An antibody Fv against a bacterial nucleoside 2-deoxyribosyltransferase

A glutamate on a loop of our target, a bacterial nucleoside 2-deoxyribosyltransferase, offers its negative charge to the arginines of an antibody Fv. Around it lie helices and the two ends of the target chain. Every structure here is a model, and whether a substitution strengthens, weakens or maintains binding is computed rather than measured.

Target sequence: MAKNKVIYLSGPIMDEHLGEARAWREKAKELLRGEFKLLDPMRRKFEDHQVDSSNEIVEFDLQDIRDADIILVNYNKPSIGTSMEVFYAAHNLGKFVVAFSPFEFKDCSPWMVRYCTKILPSLESSCSYIINHFSSDIDRYE

Starting Fv: VH: EVQLVESGGGLVQPGGSLRLSCAASGFTSDLYSDHWVRQAPGKGLEWVARIMTLLSVIRYADSVKGRFTISADTSKNTAYLQMNSLRAEDTAVYYCSRSEGSLGNAMSVWGQGTLVTVSS VL: DIQMTQSPSSLSASVGDRVTITCRASQDDDDNLAWYQQKPGKAPKLLIYSADKLHSGVPSRFSGSRSGTDFTLTISSLQPEDFATYYCQQDLGGRITFGQGTKVEIK

Backbone model:
């Protein structure tokens, strides 16, 4: 059965305004749906309870990364969690990692340069790159 | 108010060519795809092609790949379908349609259609 | 191109009946399914997008639902204006496929 390749949406959630974290992910969904299946870690809802909630969040996110073919990273504001996800995806699993960042390439951490397959200036350019790189169609925009 | 208007349909012999146009008006979003969808007489809907100029994305149905070319001129708010090497089975009403934003590729706006007849 | 499996191809129903139409889609097409209504001589009209979301201006008697790869359009109480042909649409890999249609006729 034919199926779309899977993109995991990596980026800060905890200490950022939740509206900003949600907004870029919703935009990514609008840009990519139908081309790709998206795994958005914000889709999960955890009730405030047991000490295990942090562990469950991390383990579910790591499973999403394992299930993904491509990791799309919002690197507008670097975070520990996002950087650890990039490392895990690229180093341990060999995943295709595309990050967008407002910083020029020379200002990016050597770790991000080493482990991101591509670093691009915007969400839109990252989506266009992914669509065109993974397209099986030979008919390009002309 | 939003509108799509197709033009360019007509009668053509097998092996011939036609160019369809889809003029758009009233739209304010850049996040959209334009589609061509056809319907043979008495038959169902068949998607033909899609273009999203914002991300430079083009897709074709296998039945038309290599023969049809979708394009757009954003300065004229117009999408085009160049149909070459036409066959009898290409006879249909051709609709243009637009999908926008959070609707994904669900096509919320349609033109009235233009008839293409391929007959010897 | 592989078309969606839409069933039934046609059905007869009376005003007031509950009508159910089904499409089977791929396993990885979570909520990329739409439903359309088409009357003779007219362009299709969007009813449902994202599997279960009602498009603006569409009566609430229309609803969409999903169970695995089976998607369902339901008309809770059929009205005279609902006699039409209905199509589902899948979006897979940026390519669009329509089901073959279901004609809903007066019994």
């Amino acid at each position: 059965m034919a199926k779309n390749k899977v993109i995991y949406l990596s980026g800060p959630i905890m200490d950022e305004h939740l509206g900003e974290a949600r907004a870029w992910r919703e935009k990514a969904k609008e840009l990519l749906r139908g081309e790709f299946k998206l795994l958005d870690p914000m889709r999960r809802k955890f009730e405030d309870h047991q000490v295990d909630s942090s562990n469950e969040i991390v383990e579910f996110d790591l499973q999403d990364i394992r299930d993904a073919d491509i990791i799309l990273v919002n690197y507008n504001k670097p975070s520990i969690g996002t950087s650890m996800e990039v490392f895990y995806a690229a180093h341990n699993l060999g995943k295709f990692v595309v990050a967008f960042s407002p910083f020029e390439f020379k200002d990016c951490s050597p770790w991000m340069v080493r482990y991101c397959t591509k670093i691009l200036p915007s969400l839109e350019s990252s989506c266009s790159y992914i669509i065109n790189h993974f397209s099986s169609d030979i008919d390009r925009y002309e | 108010e939003v509108q799509l208007v197709e033009s360019g349909g007509g009668l053509v012999q097998p092996g011939g060519s036609l160019r369809l146009s889809c003029a758009a008006s009233g739209f304010t979003s850049d996040l959209y795809s334009d589609h061509w969808v056809r319907q043979a007489p008495g038959k169902g809907l068949e998607w033909v092609a899609r273009i999203m100029t914002l991300l430079s994305v083009i897709r074709y149905a296998d039945s038309v790949k290599g023969r049809f070319t979708i394009s757009a001129d954003t300065s004229k708010n117009t999408a085009y379908l160049q149909m070459n090497s036409l066959r009898a089975e290409d006879t249909a009403v051709y609709y243009c349609s637009r999908s926008e934003g959070s609707l994904g590729n669900a096509m919320s706006v349609w033109g009235q259609g233009t008839l293409v007849t391929v007959s010897s | 191109d592989i078309q969606m499996t839409q069933s039934p191809s046609s059905l007869s129903a009376s005003v007031g009946d509950r009508v159910t139409i089904t499409c089977r889609a791929s396993q990885d097409d979570d909520d990329n399914l739409a439903w359309y209504q088409q009357k003779p001589g007219k362009a299709p009209k969007l009813l449902i997008y994202s599997a279960d979301k009602l498009h603006s201006g569409v009566p609430s008697r229309f609803s969409g639902s999903r169970s695995g790869t089976d998607f369902t359009l339901t008309i809770s109480s059929l009205q005279p204006e609902d006699f039409a042909t209905y199509y589902c649409q899948q979006d897979l890999g940026g390519r669009i496929t329509f089901g073959q249609g279901t004609k809903v006729e007066i019994k």

HC and LC mark the antibody's heavy and light chains, and numbering is sequential along each chain. The glutamate is target E35, which forms salt bridges with HC R50 and HC R59. Each variant is compared with the template, the best design so far.

1. Problem: Are HC M52->V in CDR-H2 and LC G94->K in CDR-L3 together likely to strengthen binding? Solution: No, they probably weaken it greatly, and we keep the template. HC M52 only grazes target L31, while LC G94 makes a backbone-to-backbone hydrogen bond with target G34. The variant yields no reliable model of the complex. Backbones this close may leave little room for a lysine, but we cannot separate the two substitutions.

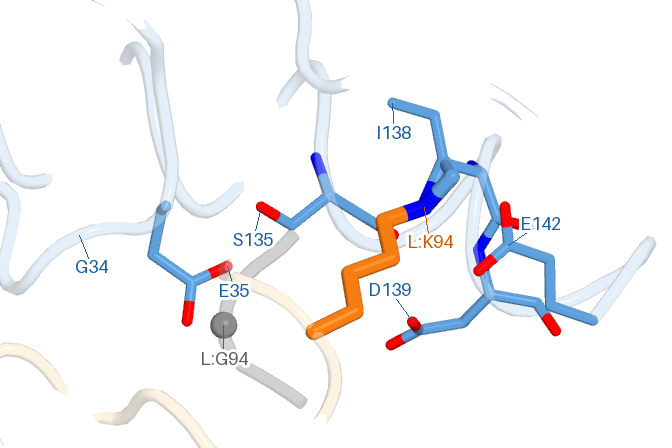
LC G94->K near target G34, E35 and D139, with the old side chain in gray, the new one in orange and target residues in blue. Dashes in these pictures mark polar contacts in a single prediction; the text goes by what most predictions agree on, which may be fewer bonds.

2. Problem: Would you keep or drop the HC G101->L variant, altered in CDR-H3? Solution: Drop it; predicted binding suffers badly. The glycine just brushes target E30, and with leucine there the antibody finds no convincing placement. Glycine takes little space and allows unusual backbone angles, so this loop may need its smallness or its flexibility.

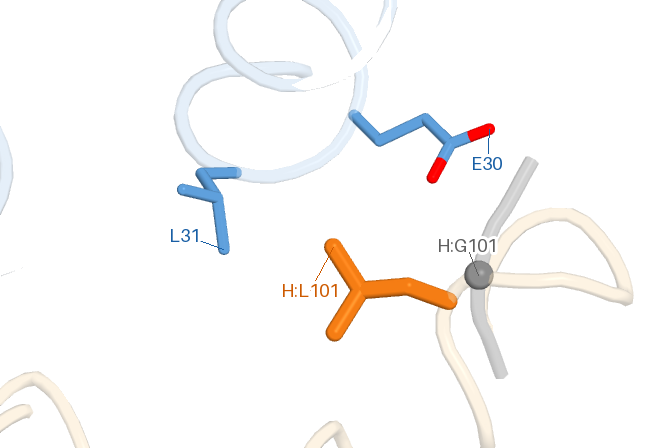
HC G101->L beside target E30 and L31.

3. Problem: Does the variant with HC G101->R and, in CDR-L1, LC D30->Y gain or lose affinity? Solution: It is predicted to lose a great deal, so the template stands. LC D30 has no lasting contact to give up. An arginine near target E30 might seem to offer a salt bridge, yet no dependable complex emerges. Losing the glycine could be enough to explain this, as in variant 2, though the tyrosine may contribute.

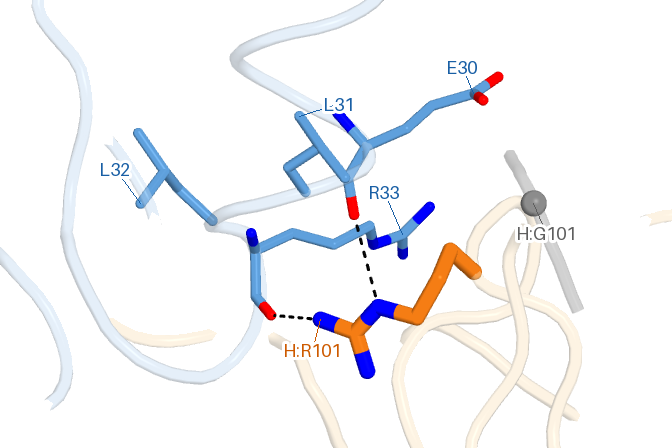
HC G101->R with target E30, L31, L32 and R33.

4. Problem: Can you tell me how LC S50->Q in CDR-L2, with LC G93->N in CDR-L3, compares with the template? Solution: It gains predicted affinity and becomes the new template. LC S50 hydrogen-bonds to target R33, whereas the longer glutamine rests against it. LC N93 keeps the glycine's backbone hydrogen bonds to target N4 and G34, so this position has room for a side chain. HC R59 also comes to lie against target D139. These contacts do not reveal which substitution helps.

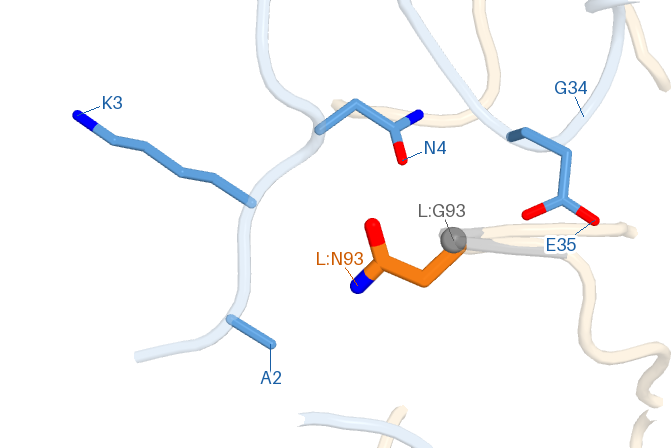
LC G93->N among target K3, N4, G34 and E35.

5. Problem: Is HC I58->L, in CDR-H2, expected to enhance or reduce affinity? Solution: It is expected to do neither, and isoleucine stays. Isoleucine sits against target Y141 in the C-terminal tail, while leucine only skims target D139, Y141 and E142. Moving the branch point of this hydrophobic side chain loosens the contact at no evident cost.

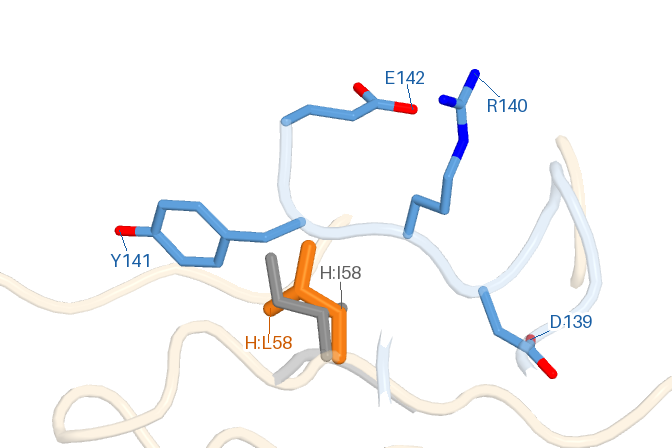
HC I58->L next to target D139, R140, Y141 and E142.

6. Problem: Are HC S102->F in CDR-H3 and LC L92->V in CDR-L3 likely to strengthen binding? Solution: No, the pair is probably neutral, and we carry neither forward. Phenylalanine presses on target E30, which the serine now hardly reaches. Valine leans on target K3 in place of leucine's faint contacts with target N4 and G34. Nonpolar groups set against charged, probably exposed residues may earn little.

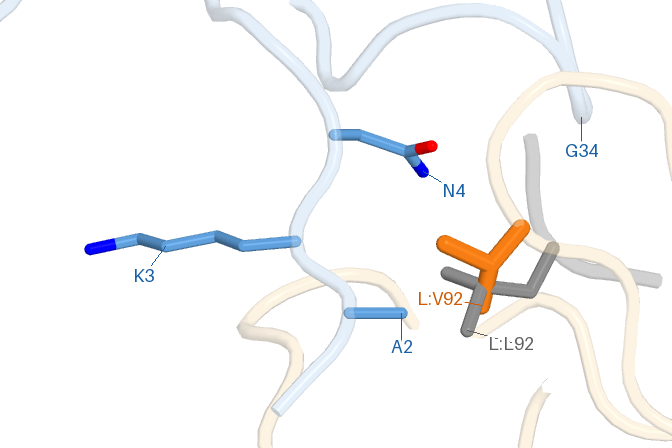
LC L92->V with target A2, K3, N4 and G34.

7. Problem: Would you keep or drop the variant with LC D30->N and LC G94->A? Solution: Drop it; modelled binding suffers. In this template LC D30 lightly touches target K37 and L38, and the neutral asparagine loses that touch. LC A94 retains the backbone hydrogen bond to target G34. Either a lost attraction to the lysine or strain from the added methyl group could be responsible. Both variants that replace LC G94 fare worse, but each carries a second substitution.

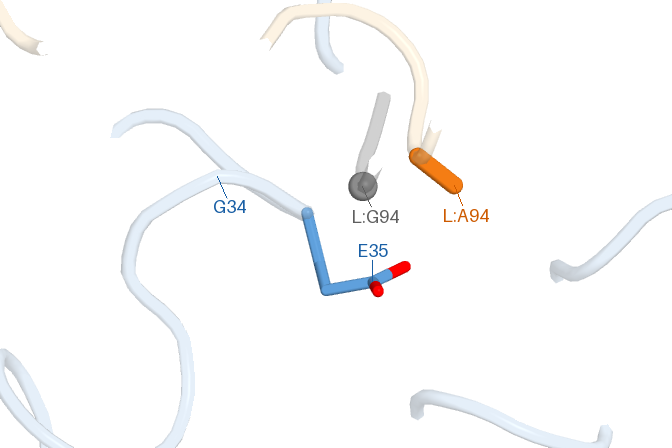
LC G94->A beside target G34 and E35.

8. Problem: Tell me whether HC R50->V with HC I58->M, both in CDR-H2, gains or loses affinity. Solution: The prediction is a large loss, and the template is unchanged. HC R50 forms a salt bridge with target E35 and HC I58 lies against target Y141, but the variant gives no trustworthy bound arrangement. Valine can neither reach as far as arginine nor balance the glutamate's charge. Since position 58 tolerates leucine, the missing arginine is the likelier cause, though it is not tested alone.

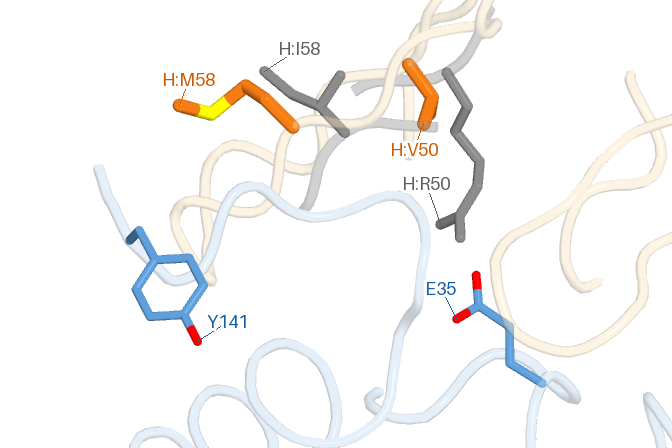
HC R50->V and HC I58->M with target E35 and Y141.

9. Problem: Relative to the template, what happens to affinity with HC S56->A in CDR-H2 and LC R95->Y in CDR-L3? Solution: Neither gain nor loss is predicted, so we leave both aside. Alanine settles against target Y141, where serine only grazes target N132. Tyrosine replaces the arginine's salt bridge to target D139 with a hydrogen bond and close packing. That aspartate may accept a neutral donor, or the two effects may cancel.

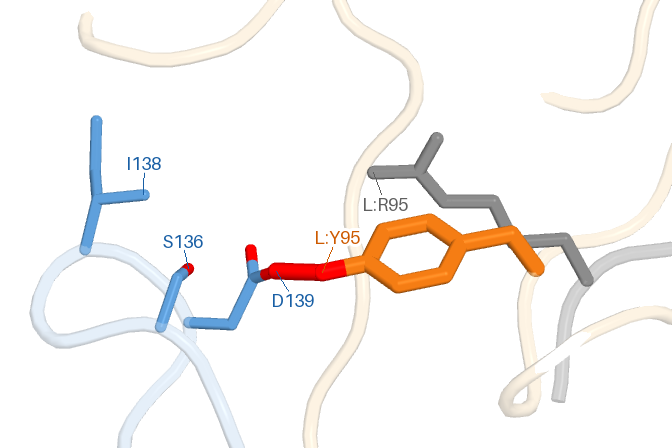
LC R95->Y near target S136, I138 and D139.

10. Problem: Are HC L54->M in CDR-H2 and HC S102->A in CDR-H3 expected to enhance or reduce affinity? Solution: They are expected to do neither, and the template stays. Methionine, like leucine, only skims target L31, adding a faint touch on target E124. Alanine sits more closely against target E30 than serine does, and HC L55 picks up target C127. Variants with a small or a large side chain at HC 102 now fare alike, suggesting an undemanding position.

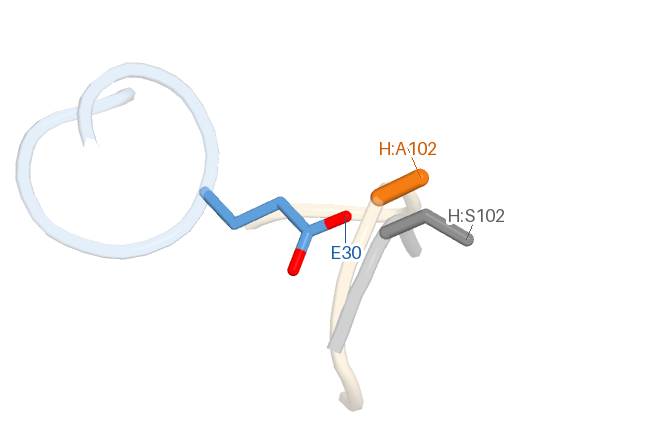
HC S102->A beside target E30.

11. Problem: Are HC I58->H and, in CDR-L3, LC D91->I likely to strengthen binding? Solution: Yes, likely, and this becomes our template. Histidine hydrogen-bonds to the backbone of target Y141, something neither isoleucine nor leucine can do with its side chain. LC I91 fits against target G34, which the aspartate scarcely meets, and a nonpolar group may be easier to bury there than a charge. HC N105 also gains a hydrogen bond to the backbone of target R33, and HC L55 reaches target C127. Either substitution, or both, may supply the benefit.

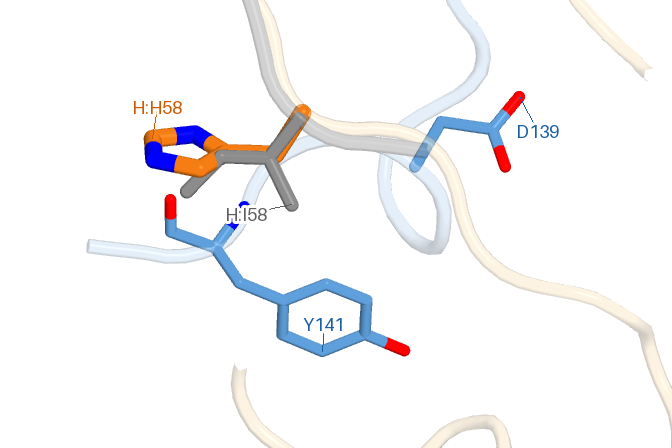
HC I58->H with target D139 and Y141.

12. Problem: Would you keep or drop the LC N32->R variant, altered in CDR-L1? Solution: Drop it; computed binding weakens. The asparagine lies against target R33, while the arginine holds no stable contact with the target. Repulsion between the two positive side chains is a plausible reason.

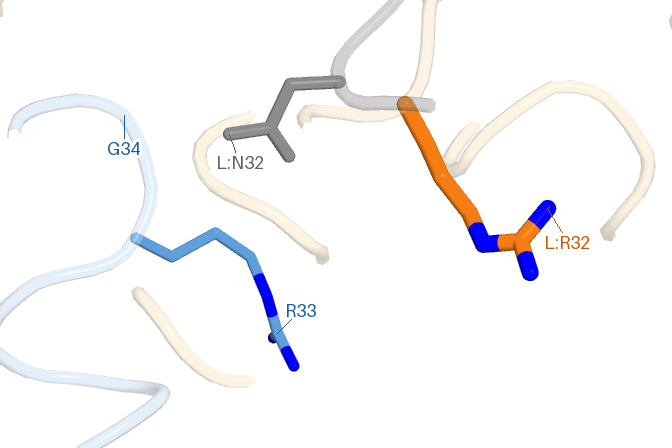
LC N32->R near target R33 and G34.

13. Problem: Does HC R59->F in CDR-H2, combined with LC N32->Y, gain or lose affinity? Solution: It loses heavily in the prediction, and we discard it. Phenylalanine lies against target E35 and I131 but gives up the arginine's salt bridge to E35 and hydrogen bond to target S135. The tyrosine looks well placed, hydrogen-bonding to target R33 and covering R33 and G34. Meanwhile, framework residue HC K65 leaves target I138, and both it and LC R95 switch their salt bridges from target D139 to D137. The lost arginine is the natural suspect, although the pairing prevents a firm verdict.

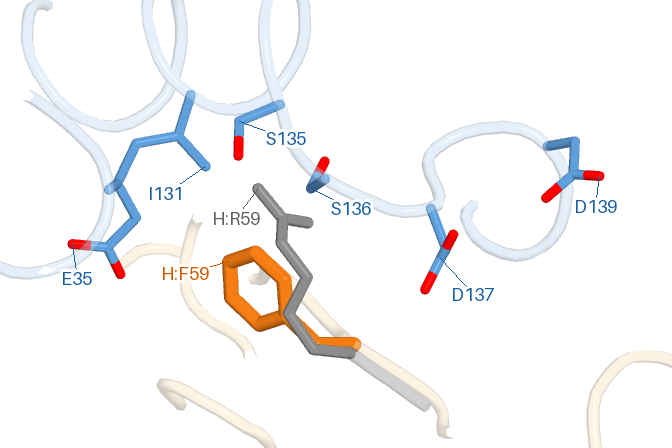
HC R59->F among target E35, I131, S135, D137 and D139.

14. Problem: Could you tell me whether HC G101->Y loses or gains affinity relative to the template? Solution: It loses predicted affinity, so glycine remains. The ring covers target E30 and L31, but HC L31 loses its hold on those same residues. New hydrogen bonds, from the HC L55 backbone to target N132 and from LC N32 to target R33, do not compensate. The tyrosine seems to displace a neighbor, consistent with limited space for any of the side chains tried here.

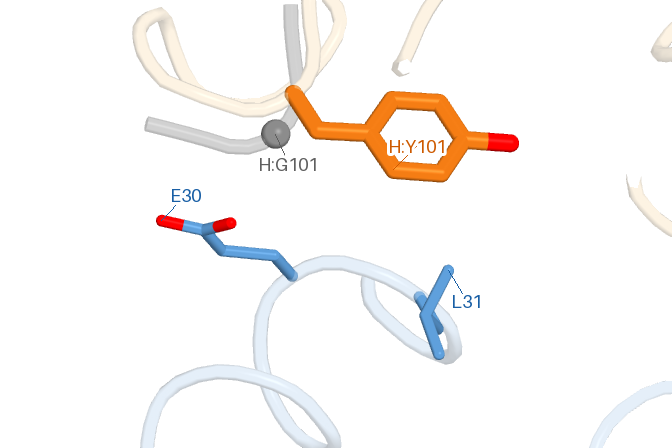
HC G101->Y against target E30 and L31.

15. Problem: Is HC L31->I, in CDR-H1, expected to enhance or reduce affinity? Solution: It is expected to enhance it, and we adopt the variant as the template. Both isomers rest on target K27, E30 and L31, along one face of a helix. The contacts therefore do not explain the gain, though isoleucine's branching near the backbone might fit better or steady the loop.

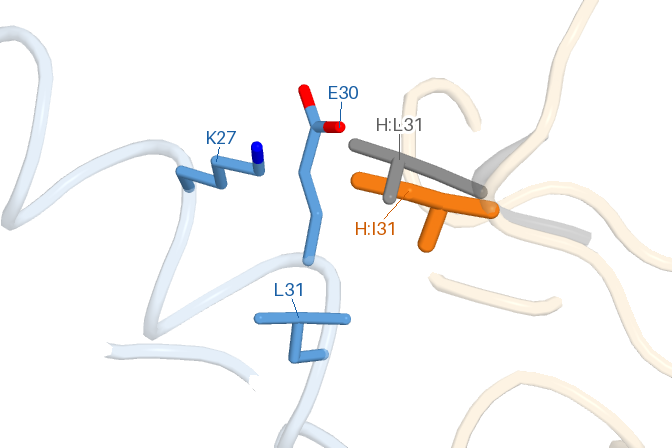
HC L31->I with target K27, E30 and L31.

16. Problem: Are HC G104->D in CDR-H3 and LC L92->N likely to strengthen binding? Solution: No, they are probably neutral, and the template holds. The aspartate, like the glycine, remains at the fringe of target R33 and forms no salt bridge. Asparagine exchanges leucine's packing on target K3 and N4 for a hydrogen bond to N4. LC N93 gains a hydrogen bond to the backbone of target A2, while LC N32 loses its contact with target R33. The gains and losses appear to balance.

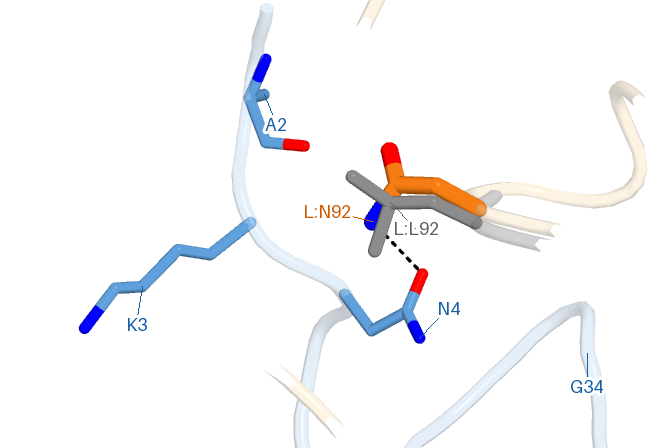
LC L92->N with target A2, K3, N4 and G34.

The best design overall is variant 15, which carries HC L31->I, HC I58->H, LC S50->Q, LC D91->I and LC G93->N. Its interface is modelled with confidence, and it is predicted to bind far better than the starting Fv.

Final Fv: VH: EVQLVESGGGLVQPGGSLRLSCAASGFTSDIYSDHWVRQAPGKGLEWVARIMTLLSVHRYADSVKGRFTISADTSKNTAYLQMNSLRAEDTAVYYCSRSEGSLGNAMSVWGQGTLVTVSS VL: DIQMTQSPSSLSASVGDRVTITCRASQDDDDNLAWYQQKPGKAPKLLIYQADKLHSGVPSRFSGSRSGTDFTLTISSLQPEDFATYYCQQILNGRITFGQGTKVEIK

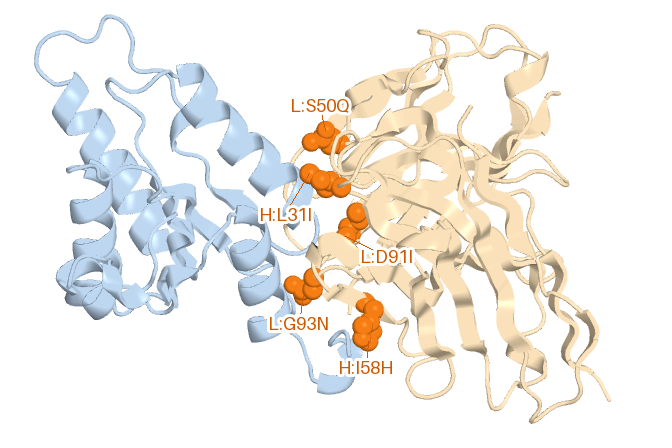
The final complex, with the target in pale blue, the antibody in pale orange and the side chains that differ from the start as orange spheres.

What, then, does this target want? The predictions favor arginines at HC 50 and HC 59 to pair with target E35, with HC K65 meeting target D139. On the helices they favor aliphatic side chains: HC I31 against target K27, E30 and L31, HC L55 against target L31, E124, C127 and S128, and HC V57 against target I131. At the tail, HC H58 offers both a ring and a hydrogen bond, which in the final model goes to the backbone of target R140 while the side chain packs against R140 and Y141.

Around target R33 and G34, the favored design combines a nonpolar LC I91, a neutral LC N32, a hydrogen bond from HC N105 and close backbone pairing through LC N93 and G94. HC 102 and LC 92 appear tolerant. The predictions argue against replacing HC G101 with a bulky residue or putting arginine at LC 32. Less firmly, since those substitutions come in pairs, they argue against adding a side chain at LC G94 or trading either arginine at target E35 for a hydrophobic residue.